Fitting a minibinder to a bacterial phosphoesterase

This site on a bacterial phosphoesterase mixes aromatic and aliphatic side chains with carboxylates, histidines and lysines. A binder has to cover the greasy patches without stranding the polar groups between them, using a surface that suits both loops and helices. All structures and outcomes here are computational predictions, and none comes from an assay.

Target sequence: MKIGILADTHDHIDNTQYFLEKFYMKDVHLVIFAGDLVSPFAISPFKKVGIPVKGVFGNNEGERELIRHKFKEVGFKIVEPPLNLKIEEEFISIFHRLPHPIPDDIDSNIIIFAHTHRREVKREGGRLLINPGEVCGWFTGEATAVILSIPDGEIEWIFKVT

Starting binder, 90 residues: MSELERFEELAEELKYHFRKNNLEKVKEIARKMDNGRIKEFVLFLLDNFKLFRDYLKEEGYSEEFIEKVRDRVLDYEIRFFLRLLEELSQ

In silico complex, binder last:
């Protein structure tokens, strides 16, 4: 199963559309969104491409209740972090900011986070930790997203130079 | 003067002109800027608020509501960029 992961979109519609279309072309079944979608109009590429979305708010959403409503209208989910999922045999927790330390009640072997805008994949304490980088591209000059294949844990980066 | 300090001074001028729909003034401000992340952010705001308006109009929202949401979104976008500049300066 392929999961598309992106975050820190900051209303960059063209880049968001680009990555979602890449996810569609690569047979991604679920999009995980790790936060920082500022305005309600930023749902438009998610709605257009139509891959199911589960996500968390970050710290920059300007109209949280309208955003939550717009996601719900199309069958998508966005909640306050953490979001804990079981997908096949994998337990996945989604944060925007990675807590330090990770809370004892998080029993996930895959942690998805964002906020720093920097791509990161590491293994720590038997967990796979993934930051997809930034869709917006402002912090690093590179817009990125990632595809995670489960159960094998394979990572595929998608880049868009900005 | 630091990149953060330069943008702090610019931020209120940007908010003023965006809220007045004086996009030609915002474009003029951007043209005079040196290439860099501040200029890229201003150009991004110009492009995005055009898409923002079109999206919400297509969804049937009133002009008054669109302007109200735009002004709030603008505040959040500017605060985000200020925080990014602050973190990069450390």
């Amino acid at each position: 199963m392929k999961i598309g992961i992106l975050a820190d979109t900051h209303d960059h519609i063209d880049n968001t559309q680009y990555f979602l279309e890449k996810f569609y072309m690569k047979d991604v079944h679920l999009v995980i969104f790790a936060g920082d979608l500022v305005s309600p109009f930023a749902i438009s590429p998610f709605k257009k491409v139509g891959i199911p979305v589960k996500g968390v708010f970050g710290n920059n959403e300007g109209e949280r209740e309208l955003i939550r409503h717009k996601f719900k209208e199309v069958g998508f989910k966005i909640v306050e972090p953490p979001l804990n999922l079981k997908i096949e045999e994998e337990f996945i927790s989604i944060f925007h900011r990675l807590p330090h330390p990770i809370p004892d009640d998080i029993d996930s072997n895959i942690i998805i986070f964002a906020h720093t805008h920097r791509r990161e994949v590491k293994r720590e304490g038997g967990r796979l930790l993934i930051n997809p980088g930034e869709v917006c591209g402002w912090f690093t000059g590179e817009a990125t997203a990632v595809i995670l294949s489960i159960p094998d844990g394979e990572i595929e980066w998608i880049f868009k130079v900005t | 003067m630091s990149e953060l300090e330069r943008f702090e001074e610019l931020a209120e001028e940007l908010k003023y002109h965006f809220r007045k729909n004086n996009l030609e003034k915002v474009k003029e401000i951007a043209r005079k800027m040196d290439n860099g992340r501040i200029k890229e952010f201003v150009l991004f705001l110009l492009d995005n608020f055009k898409l923002f308006r079109d999206y919400l109009k297509e969804e049937g929202y009133s002009e008054e509501f669109i302007e109200k949401v735009r002004d709030r979104v603008l505040d959040y976008e500017i605060r985000f960029f200020l925080r990014l500049l602050e973190e990069l300066s450390q």

The binder approaches with helices 3 and 4. Between them they reach the target's loop residues H10 to H12, W138 and F139, and its helical residues I13 and F41. Every edit is made in the binder, and each variant is compared with the parent, the best design up to that point.

1. L84Y, in helix 4, is computed to be strongly unfavorable. The parent's leucine rests against target F139, whereas the variant has no reliable docked structure. A larger, stiffer side chain with a hydroxyl may not fit this nonpolar contact. Leucine stays.

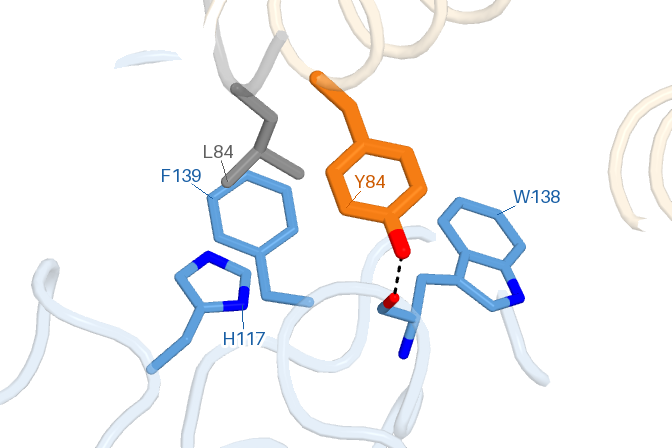
L84Y beside target H117, W138 and F139, with the old side chain gray, the new one orange and target residues blue. Throughout, dashed lines are the polar contacts of just the one model drawn; the text counts only contacts that most of the models share.

2. Y61K, Y76G and F80G together are predicted to diminish binding sharply, leaving the binder's placement uncertain. In the parent, loop residue Y61 hydrogen-bonds to target K70, while in helix 4 Y76 lies against target N60 and G62, and F80 against target H10, H117 and W138. Lost rings, helix-weakening glycines and a lysine facing a lysine could all contribute. None is kept.

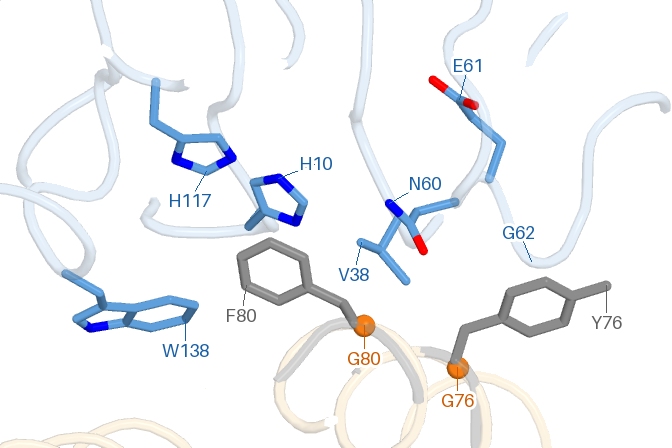
F80G and Y76G laid onto the parent's pose, near target H10, N60, G62, H117 and W138.

3. F80L alone is computed to be unfavorable, again without a dependable pose. Leucine is still hydrophobic, but probably cannot replace a flat ring among the target's H10, H117 and W138. The parent keeps its phenylalanine.

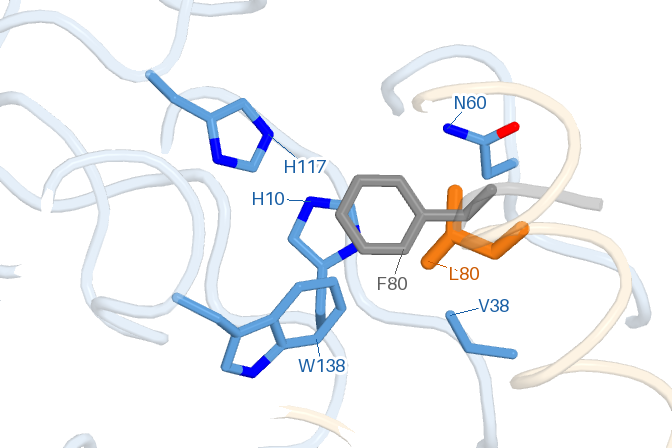
F80L with target H10, H117 and W138.

4. With N48E, in helix 3, predicted binding diminishes and the docking becomes uncertain. The asparagine hydrogen-bonds to the backbone of target D11 and touches target F41. Glutamate lacks the amide's hydrogen-bond donor and would bring negative charge near an aspartate, so either may be at fault. The edit is dropped.

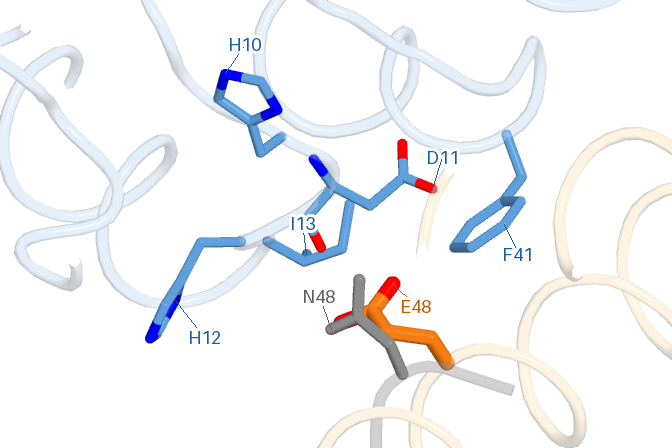
N48E near target D11, H12, I13 and F41.

5. The opposite charge, N48K, is also computed to be unfavorable and yields no trustworthy pose. Since neither charge serves, the backbone contact at target D11 probably calls for a short, neutral amide. N48 remains.

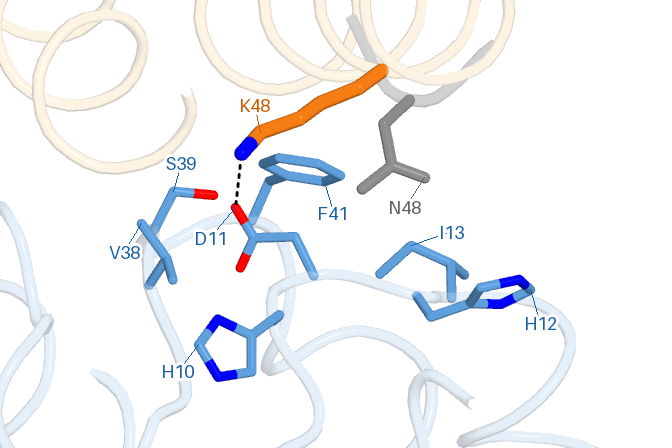
N48K near target D11, I13, S39 and F41.

6. F52M, in helix 3, is predicted to boost binding greatly. Phenylalanine sits against target S39 and F41, but methionine meets target I13 as the binder shifts. Binder N48 gains packing and a backbone hydrogen bond at I13, and binder L51 reaches target D14. Binder N48 and Y55 leave target F41, and binder E59 loses its salt bridge to target K70. A slimmer, flexible side chain seems to let the helix settle differently. This variant becomes the parent.

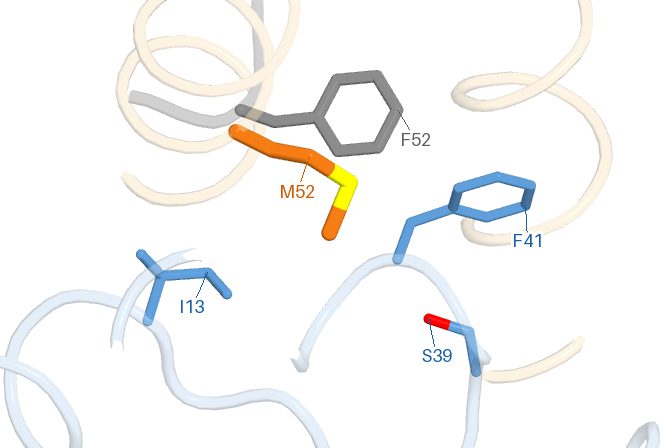
F52M with the old binder laid onto the new pose, showing target I13, S39 and F41.

7. E87K, in helix 4, is computed to be unfavorable and is discarded. Both side chains only graze target F139, so the local contacts do not explain the result. Farther away, binder E40 leaves target W138, and binder Y76 loses its packing and hydrogen bond with target E63.

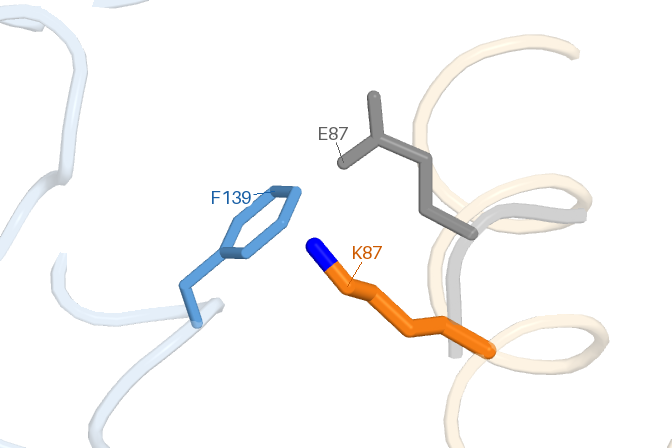
E87K beside target F139.

8. For F44K, in helix 3, the prediction is greatly diminished binding. Phenylalanine lies against target H12 and W138, whereas lysine merely brushes these and target D14. The binder shifts, with N48 and L51 leaving target I13 and, along with M52, meeting target F41. The ring apparently holds the helix in position in a way that a charge near an aspartate cannot. F44 is retained.

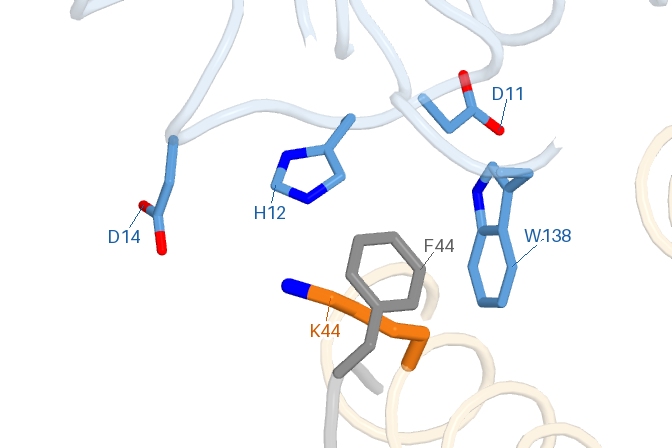
F44K among target D11, H12, D14 and W138.

9. M52A is computed to be unfavorable. Alanine touches target F41 instead of I13. Binder E59 gains salt bridges to target K47 and K70 but loses its hydrogen bond to target S44, and binder E58 parts from target K48. Smaller is not simply better here, perhaps because methionine's length is needed to reach I13. Methionine stays.

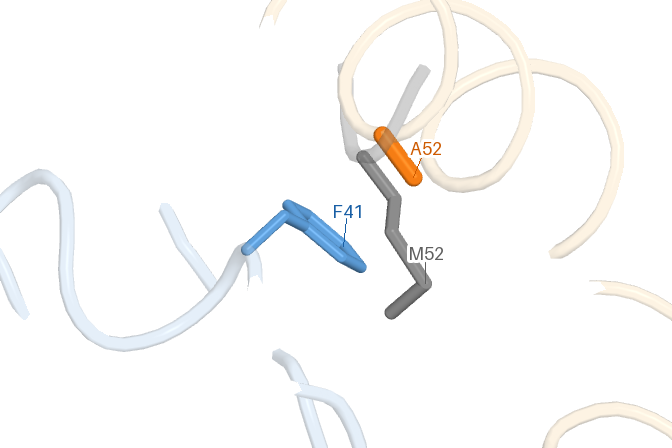
M52A with the old binder laid onto the new pose, next to target F41.

10. R37E, L51F and E58R, all in helix 3, are jointly predicted to diminish binding severely, and no credible pose emerges. In the parent, R37 skims target W138, L51 nestles against target I13 and D14, and E58 forms a salt bridge with target K48. Crowding at I13 and repulsion at K48 are both plausible, but the edits cannot be separated. All are dropped.

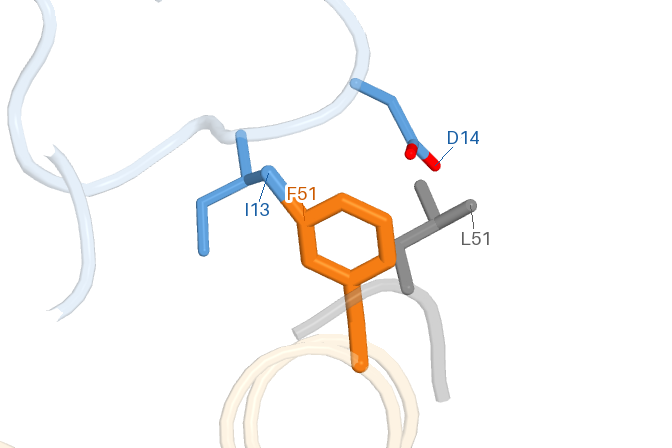
L51F against target I13 and D14.

11. Y76F removes only a hydroxyl, yet is computed to be highly unfavorable. Tyrosine contacts target V38, S39, G62 and E63 and hydrogen-bonds to E63, while phenylalanine touches just V38 and N60. The hydroxyl probably fixes the ring in place by pairing with the carboxylate. The parent is unchanged.

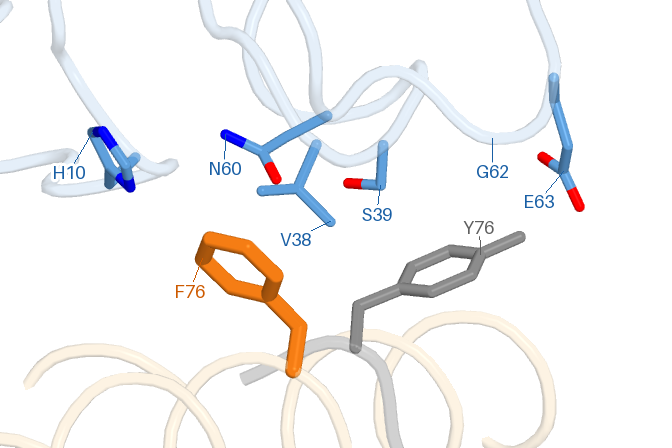
Y76F among target V38, S39, N60, G62 and E63.

12. E77A, in helix 4, is predicted to diminish binding. Glutamate sits close to the like charge of target D11, but alanine makes no lasting contact, and neighboring binder Y76 loses its hold on target E63. Removing an apparent repulsion is not enough, possibly because the side chain also supports the local geometry. The edit is not kept.

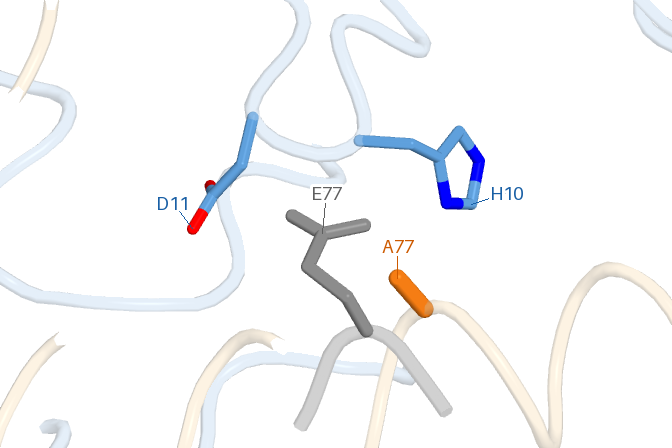
E77A near target H10 and D11.

13. V69H, in helix 4, is computed to be favorable. Histidine preserves valine's contact with target F41 and adds a hydrogen bond to target S39, and a polar ring plausibly suits this mixed spot. Binder M52 and Y55 now also touch target F41, although Y55 gives up target I13, Q17 and P45. This variant is the new parent.

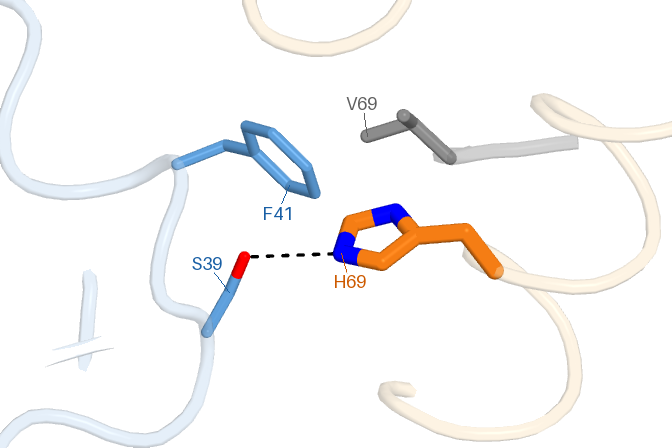
V69H beside target S39 and F41.

14. M52Y is predicted to diminish binding markedly. Tyrosine retains methionine's contacts with target I13, F41 and A42, and adds packing and a hydrogen bond at target D11. However, binder F81 leaves target W138 and binder L88 leaves target F139, though binder F80 picks up F139. As with phenylalanine, a rigid ring here may hinder the seating of the binder as a whole. M52 is kept.

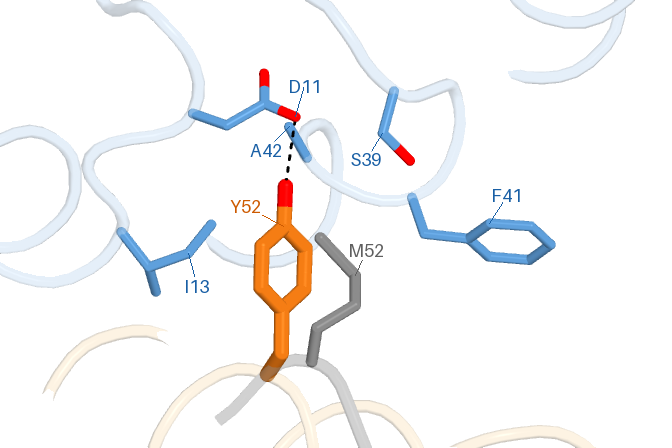
M52Y among target D11, I13, F41 and A42.

15. The combination of F41Y, E77N and R83A is computed to be favorable and is adopted. Binder position 41, in helix 3, lies against target W138 with either ring. N77 replaces the like-charge approach to target D11 with a hydrogen bond, while A83, in helix 4, gives up arginine's bond to target N60. Binder M52 trades target F41 and A42 for D11. An amide that can pair with D11, as alanine cannot, is an appealing explanation, but no variant isolates it.

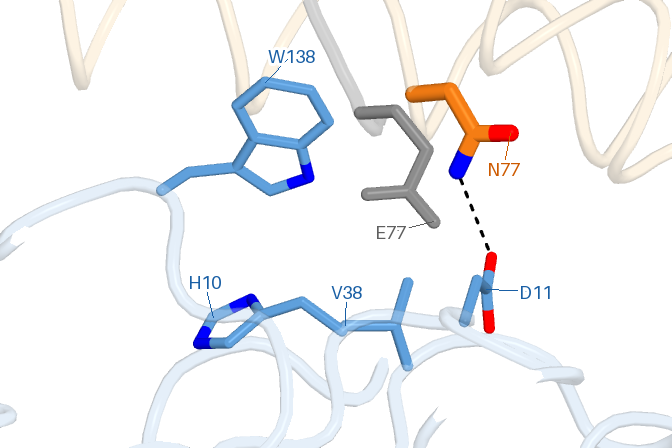
E77N with target H10, D11, V38 and W138.

The best design overall carries F41Y, F52M, V69H, E77N and R83A. It is predicted to bind far better than the starting binder, with a confidently modelled interface.

Final sequence: MSELERFEELAEELKYHFRKNNLEKVKEIARKMDNGRIKEYVLFLLDNFKLMRDYLKEEGYSEEFIEKHRDRVLDYNIRFFLALLEELSQ

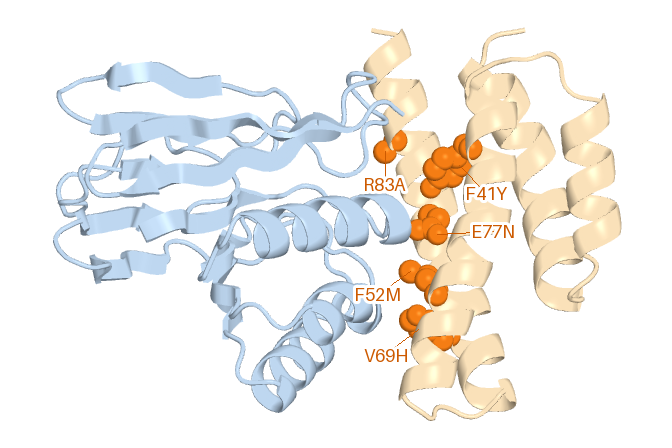
The final complex, with the target pale blue, the binder pale orange and side chains that differ from the start as orange spheres.

The predictions favor a binder that covers target W138 and its neighbors H10 and H12 with aromatic rings at positions 44 and 80, and meets target F139 with leucine at 84. Around target D11 and I13, they favor asparagine at 48 for backbone hydrogen bonds and flexible methionine at 52, supported by L51. Position 76 needs a tyrosine hydroxyl for target E63. Histidine suits position 69 against target F41, although its bond to target S39 is not seen in the final model. Asparagine at 77 facing target D11, and glutamate at 58 facing target K48, are sensible but less firmly established.

The same predictions argue against charge at 44 or 48, rings or alanine at 52, leucine at 80, tyrosine at 84, alanine at 77 and lysine at 87. An added hydrogen bond or salt bridge is best judged by whether the rest of the interface stays seated.